# Substitutions in a minibinder against a UbiC transcription regulator-associated domain

The target was a UbiC transcription regulator-associated domain protein from Lactobacillaceae.

Target sequence: MGITDSFSVPGKKQSIELLDYQVIKADEDLRQDLFLKESDFVYQIKRLRLLDDQPFLIETGFIPIKITPELNPDILKGSLFNYLEDTQNKTVTRSFLTITVEPSTLEDQSKLMLAPNEPVGVMEGIFFLDDGTPFEVSNMRIHYKYMKYNTFVNLSQE

Starting minibinder sequence: MITEEDFEEANDLHKDFMNNGDEDALEKLKDLFEKFEKDFSGDDDDDLSLAVRALIKFAFKYYYED

The predicted pose of the binder on its target:
Amino acid sequence: MGITDSFSVPGKKQSIELLDYQVIKADEDLRQDLFLKESDFVYQIKRLRLLDDQPFLIETGFIPIKITPELNPDILKGSLFNYLEDTQNKTVTRSFLTITVEPSTLEDQSKLMLAPNEPVGVMEGIFFLDDGTPFEVSNMRIHYKYMKYNTFVNLSQE
Amino acid sequence: MITEEDFEEANDLHKDFMNNGDEDALEKLKDLFEKFEKDFSGDDDDDLSLAVRALIKFAFKYYYED
Repeated sequence: MGITDSFSVPGKKQSIELLDYQVIKADEDLRQDLFLKESDFVYQIKRLRLLDDQPFLIETGFIPIKITPELNPDILKGSLFNYLEDTQNKTVTRSFLTITVEPSTLEDQSKLMLAPNEPVGVMEGIFFLDDGTPFEVSNMRIHYKYMKYNTFVNLSQE
Repeated sequence: MITEEDFEEANDLHKDFMNNGDEDALEKLKDLFEKFEKDFSGDDDDDLSLAVRALIKFAFKYYYED
């Protein structure tokens, strides 16, 4: 269920801290990515994920308010994808992701406990509900020691 | 009826609290919640009403814990 499950480490507990919560009008890029109108608002949510007490991932997400209008701090400190599925019968099933590496910023260094010369992994993209509705534009900045992406590729089927 | 001025007020108060730790802004958000609670329709919420609700109810829940 979702990208964050791929970062699980046996014997360690994931937890989530809410760093910021804003309500904004979607700019042109967000409207294009989320199929929104100029009148539509989005949550802008920033969260820190930890394995035990080690922070490893800063997540910034933009989510249309109309898809899930009752978000609160308790919901945002847990799995949002599970919340959608369990309480609203909405399932995130597809994503389009771009994966890059970047030098760490001062915020990365402070929040992820990185030295100035240490990099971050970046995953960014769009998550879609099973009906094709774009649910979230997400940017994830990941401590380099915890950046691991596994995939299966079926290269030739005729 | 919730207006764009209502959103701007709620948004400014939210930012004053979240960015500057202005606890007076939190109390004003609580007053706005009480003021608009009866205006939040269960039938049709336009985009502006949803946005104001998202700011007010989130801040109220976040800081007054149930």

All structures and outcomes described here were predicted computationally, and none has been tested by experiment.

## 1. Lysine at position 55 and isoleucine at 58

The starting binder, which served as the initial template, received lysine in place of Leu55 and isoleucine in place of Phe58, and the predicted effect was strongly negative. Both positions lay on its third helix, where Leu55 had rested against target Val23 and Phe58 against target Leu18, Tyr21, Asn72 and Pro73. The variant could not be placed reliably on the target. A charge introduced beside a nonpolar residue and the removal of a broad aromatic ring were both plausible causes, but this step could not separate them.

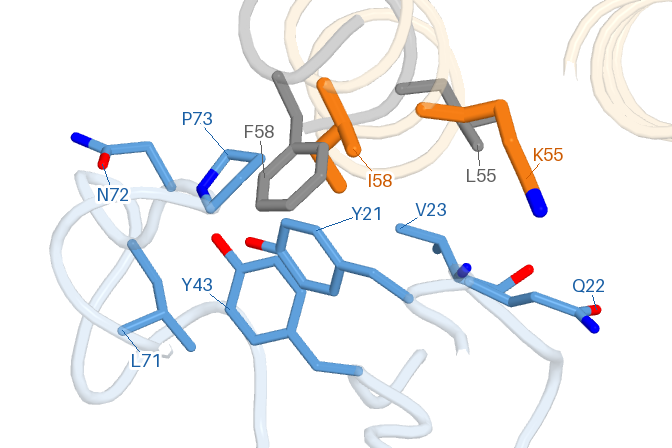
Lysine in place of Leu55 and isoleucine in place of Phe58, with old side chains gray, new ones orange and target residues, including Tyr21, Val23 and Pro73, blue. Each close-up shows one of several predicted models, with close polar atoms joined by dashes; the description keeps to bonds found in a majority of the models.

## 2. Leucine at positions 51 and 58

With leucine in place of both Ala51 and Phe58, the binder ranked far lower than the template. Ala51, also on the third helix, had held its methyl group against target Phe41, and the variant had no dependable binding mode. Both new side chains were hydrophobic, which suggested a problem of shape: too much bulk at position 51, too little flat surface at 58, or both.

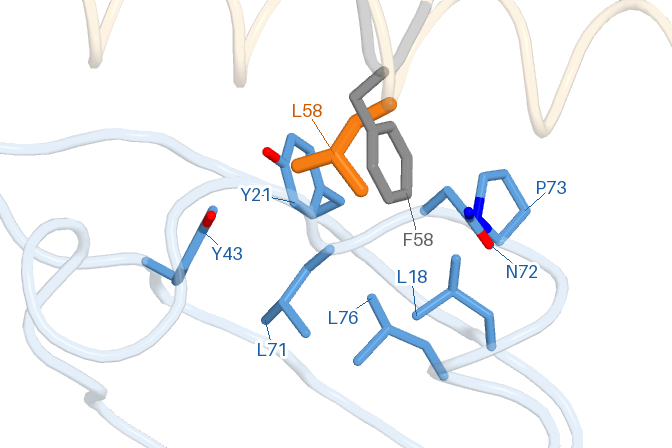
Leucine in place of Phe58, overlaid on the template's pose near target Leu18, Tyr21, Asn72 and Pro73.

## 3. Glycine at position 51

Glycine in place of Ala51 produced a large predicted loss. The substitution removed only the methyl group that had touched target Phe41, yet the arrangement of the complex became uncertain. Glycine may have left a gap at the interface, and its flexible backbone may also have weakened the helix.

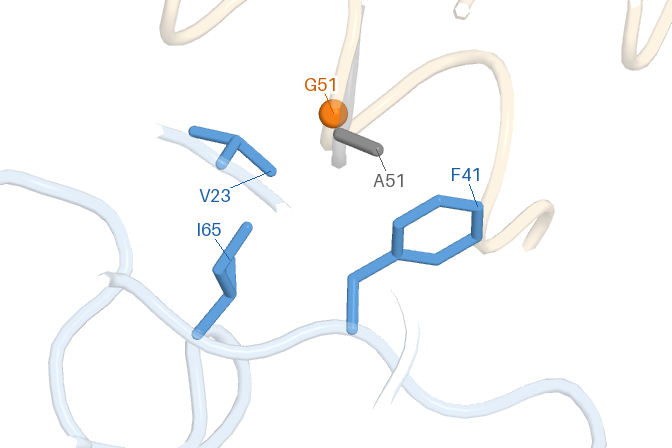
Glycine in place of Ala51, beside target Val23, Phe41 and Ile65.

## 4. Glutamine at position 7 and asparagine at 51

Predicted affinity decreased sharply with glutamine in place of Phe7 and asparagine in place of Ala51. In the template, Phe7 on the first helix had joined Ala51 in covering target Phe41, whereas the variant yielded no trustworthy interface. Polar amides were probably poor partners for that ring, since burying them costs hydrogen bonds to water. The share of each substitution remained unknown.

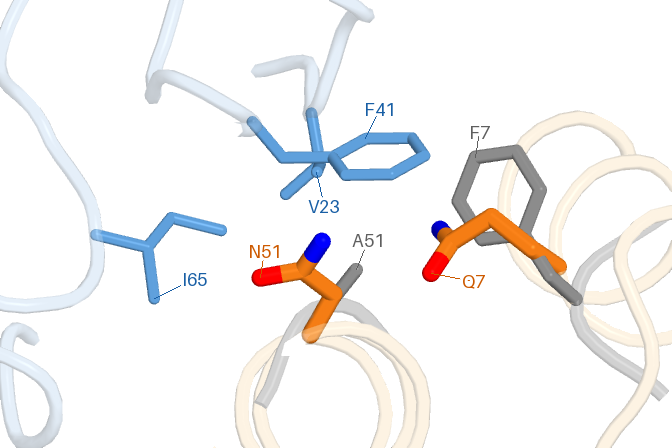
Glutamine in place of Phe7 and asparagine in place of Ala51, with target Val23, Phe41 and Ile65.

## 5. Leucine at position 51

Leucine in place of Ala51, now on its own, was predicted to destabilize the complex severely. The binder again lacked a well-defined position, so this substitution sufficed for a loss like that in step 2. As glycine had also fared badly, the space against target Phe41 appeared to suit a methyl group and little more. The starting design remained the template.

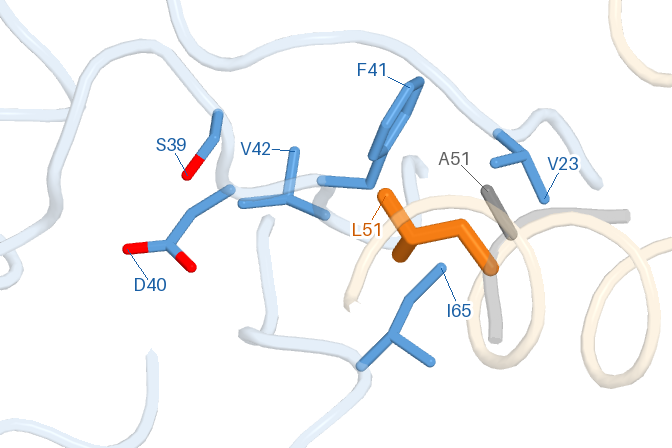
Leucine in place of Ala51, superimposed on the template's pose near target Val23, Phe41 and Ile65.

## 6. Aspartate at position 4

Aspartate in place of Glu4, on the first helix, gave a predicted gain. Glutamate had formed a salt bridge with target Lys25, which the shorter aspartate only grazed. Elsewhere, binder Glu65 acquired a salt bridge with target Lys77, while binder His14 lost its hydrogen bond to the backbone of target Tyr21. The local contact did not explain the gain, although the distant changes suggested a shift in how the binder sat. This variant became the template.

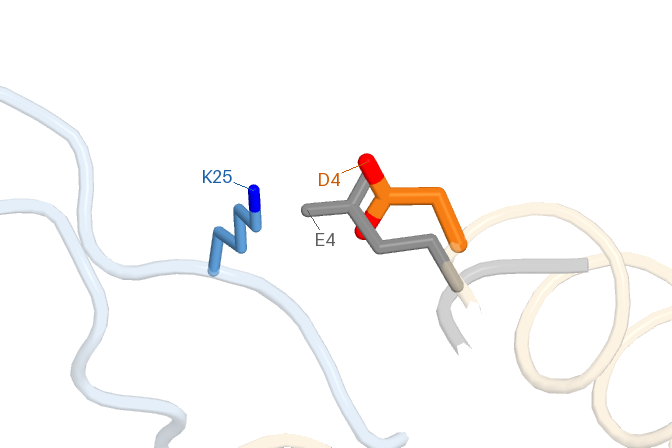
Aspartate in place of Glu4, with target Lys25.

## 7. Isoleucine at position 7

The predicted effect of isoleucine in place of Phe7 was strongly negative. The phenyl ring had lain against target Val23 and Phe41, and without it no convincing complex emerged. Isoleucine is hydrophobic but shorter and branched near the backbone, so the position probably depended on the reach and flat face of an aromatic ring.

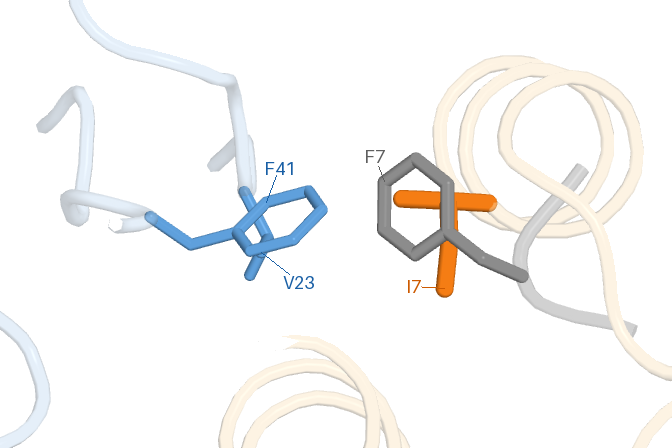
Isoleucine in place of Phe7, next to target Val23 and Phe41.

## 8. Valine at position 58

A variant with valine in place of Phe58 ranked far lower. In this template the ring had spanned target Leu18, Tyr21, Asn72, Pro73 and Leu76, but the variant's contacts were too uncertain to read. Valine was presumably too small to fill that largely nonpolar site. Unlike steps 1 and 2, this step traced a loss to position 58 alone.

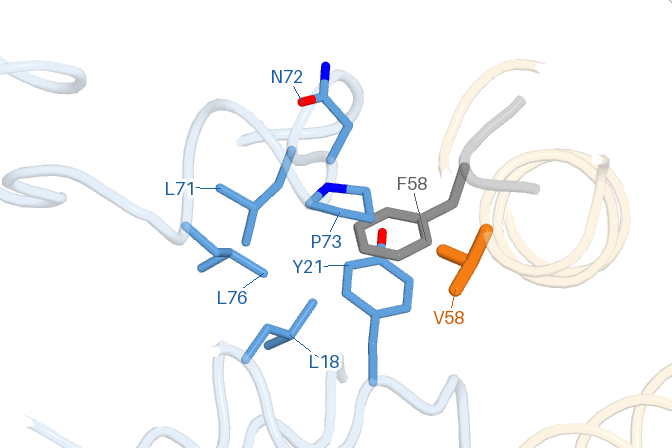
Valine in place of Phe58, among target Leu18, Tyr21, Pro73 and Leu76.

## 9. Glutamate at position 61

Predicted affinity increased with glutamate in place of Lys61, on the third helix. Both side chains lay along target Asn72 and Pro73, but the charge reversal gave up a salt bridge with target Asp74. Meanwhile, binder Arg53 recovered a salt bridge with target Glu70 that it had made in the starting design. That exchange may have been favorable overall, though the contacts of Glu61 itself offered no explanation. The new template carried both Asp4 and Glu61.

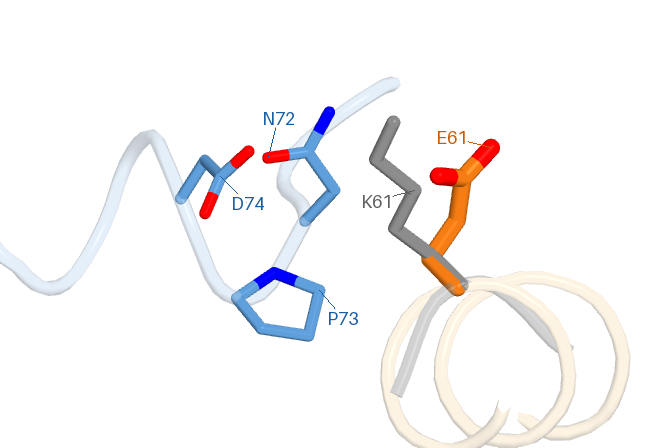
Glutamate in place of Lys61, with target Asn72, Pro73 and Asp74.

## 10. Leucine at position 47

Leucine in place of Asp47, early in the third helix, brought a predicted loss. Aspartate had hydrogen-bonded to target Ser39 and touched both that residue and target Phe41, despite lying near the like charge of target Asp40. Leucine instead met target Ser39, Asp40 and Lys66. Relief of the repulsion apparently did not compensate for losing the hydrogen bond and the contact with the ring.

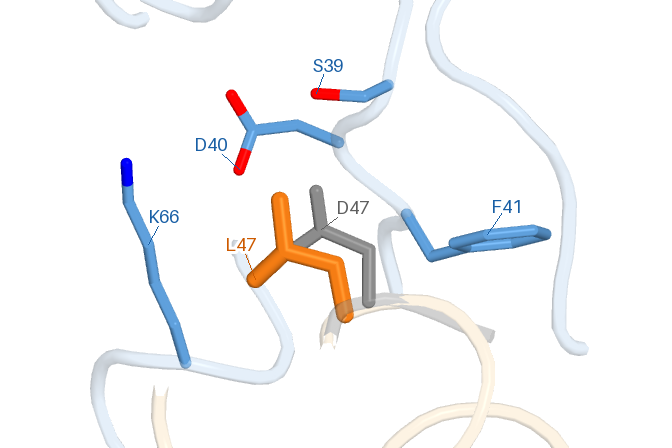
Leucine in place of Asp47, near target Ser39, Asp40, Phe41 and Lys66.

## 11. Valine at position 58 in the Glu61 template

Valine in place of Phe58 was tried on the updated template and again caused a large predicted loss. The ring's contacts had by then extended to target Leu71, in addition to those in step 8, and its removal left the binder without a reliable placement. The gain from Glu61 evidently had not reduced the dependence on this side chain.

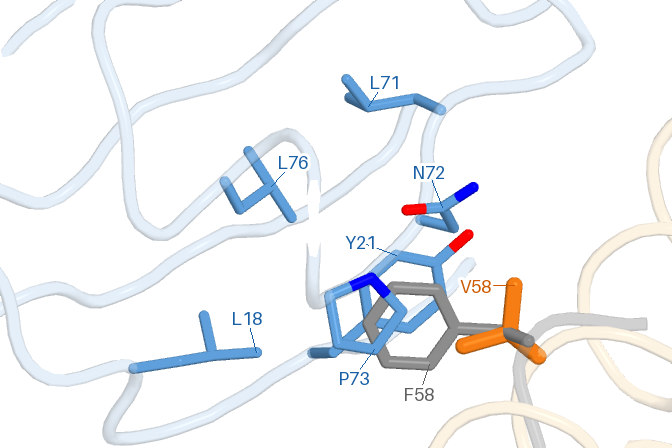
Valine in place of Phe58, with target Leu18, Tyr21, Leu71 and Pro73.

## 12. Threonine at position 61

With threonine in place of Glu61, the design ranked lower. Threonine preserved the contacts with target Asn72 and Pro73, but binder Phe58 no longer reached target Leu71. Threonine suits helices less well than glutamate and may have disturbed the seating of the ring one turn away. Glu61 was retained.

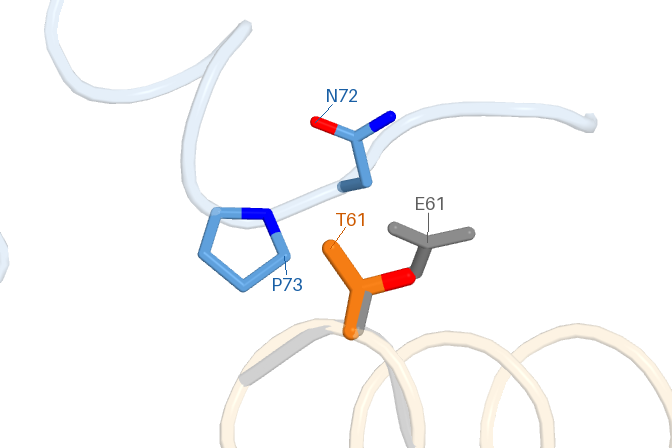
Threonine in place of Glu61, beside target Asn72 and Pro73.

## 13. Tyrosine at position 7 and glutamate at 41

Tyrosine in place of Phe7, together with glutamate in place of binder Ser41, was predicted to stabilize the complex. Tyr7 kept an aromatic ring against target Phe41 and formed a hydrogen bond to the backbone of target Val23. Binder position 41, on the second helix, had no persistent target contact before or after.

Elsewhere, binder Asp4 formed a salt bridge with target Lys25. Binder Asp47 gave up its interactions with target Ser39 and its packing against target Phe41, instead touching target Asp40 and hydrogen-bonding to the backbone of target Phe41. The tyrosine hydroxyl was the likelier source of the gain, but neither substitution was tested alone. Both entered the template.

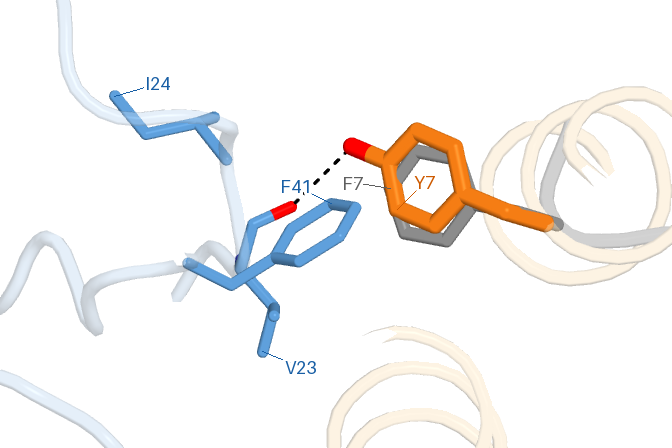
Tyrosine in place of Phe7, with target Val23, Ile24 and Phe41.

## 14. Valine at position 62

Valine in place of Tyr62 left predicted affinity essentially unchanged. Tyrosine, near the end of the third helix, had leaned on target Pro73, which valine scarcely reached. This contact seemed to contribute little, perhaps because binder Phe58 and Glu61 also covered the proline. The template kept Tyr62.

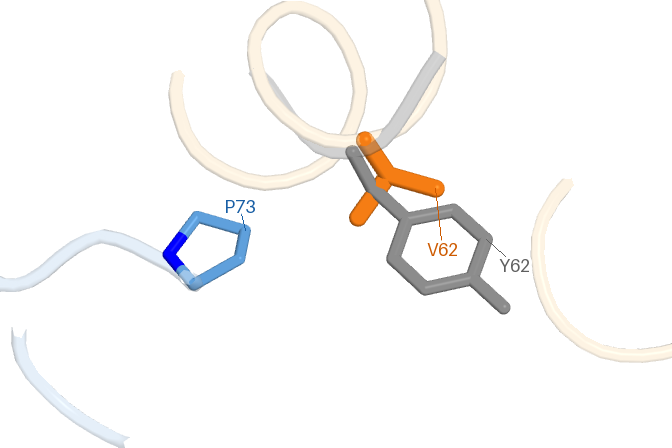
Valine in place of Tyr62, near target Pro73.

## 15. Lysine at position 53 and glutamate at 57

Lysine in place of Arg53 and glutamate in place of Lys57 had a roughly neutral predicted effect. Both original residues had formed salt bridges from the third helix to target Glu70, and neither replacement engaged the target consistently. Such ion pairs often yield little net energy because they compete with water, which could explain the tolerance. The substitutions were not carried forward.

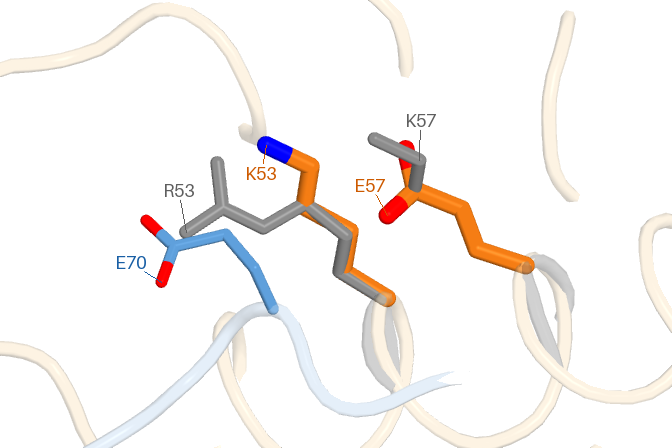
Lysine in place of Arg53 and glutamate in place of Lys57, with target Glu70.

## 16. Aspartate at position 48 and glycine at 55

Aspartate in place of Leu48 and glycine in place of Leu55 decreased predicted affinity steeply. The leucines had contacted target Phe41 and Val23, respectively, and the variant had no credible bound arrangement. A carboxylate facing an aromatic ring, a cavity left by glycine and a less stable helix could each have contributed, and the two substitutions were not separated.

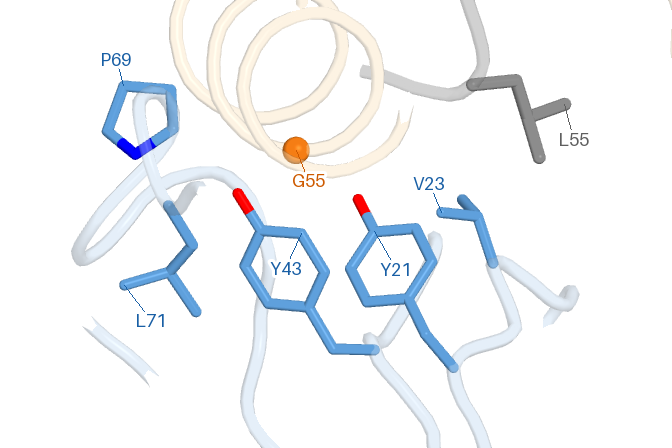
Glycine in place of Leu55, overlaid on the template's pose near target Tyr21, Val23 and Tyr43.

## The final design and what the predictions favored

The best design was the template from step 13, which ranked far higher than the starting binder and had a confidently predicted interface. It carried aspartate in place of Glu4, tyrosine in place of Phe7, glutamate in place of Ser41 and glutamate in place of Lys61.

Final minibinder sequence: MITDEDYEEANDLHKDFMNNGDEDALEKLKDLFEKFEKDFEGDDDDDLSLAVRALIKFAFEYYYED

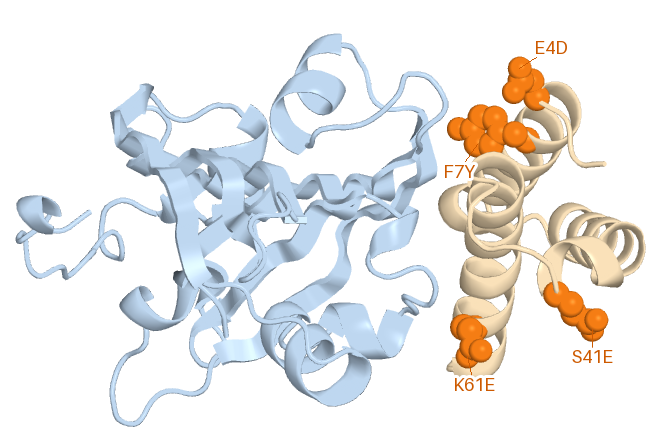
The whole final complex, with the target pale blue, the binder pale orange and side chains that differ from the start as orange spheres.

The predictions favored a binder anchored by aromatic rings and close nonpolar packing. The clearest preferences were phenylalanine at position 58, against target Leu18, Tyr21, Asn72, Pro73 and Leu76, and alanine at 51 with an aromatic ring at 7, both against target Phe41. Tyrosine at 7 could also bond to the backbone of target Val23. Leucines at 48 and 55 completed this surface, although they were changed only in paired substitutions.

Around that core, the predictions favored aspartate over glutamate at binder position 4, aspartate over leucine at 47, and glutamate over lysine or threonine at 61. The ring of binder Tyr62 and the salt bridges to target Glu70 appeared dispensable. The changes to avoid, by these predictions, were aliphatic replacements for the rings at 7 and 58, a larger or smaller residue at 51, and probably polar or charged side chains within the patch facing target Val23 and Phe41.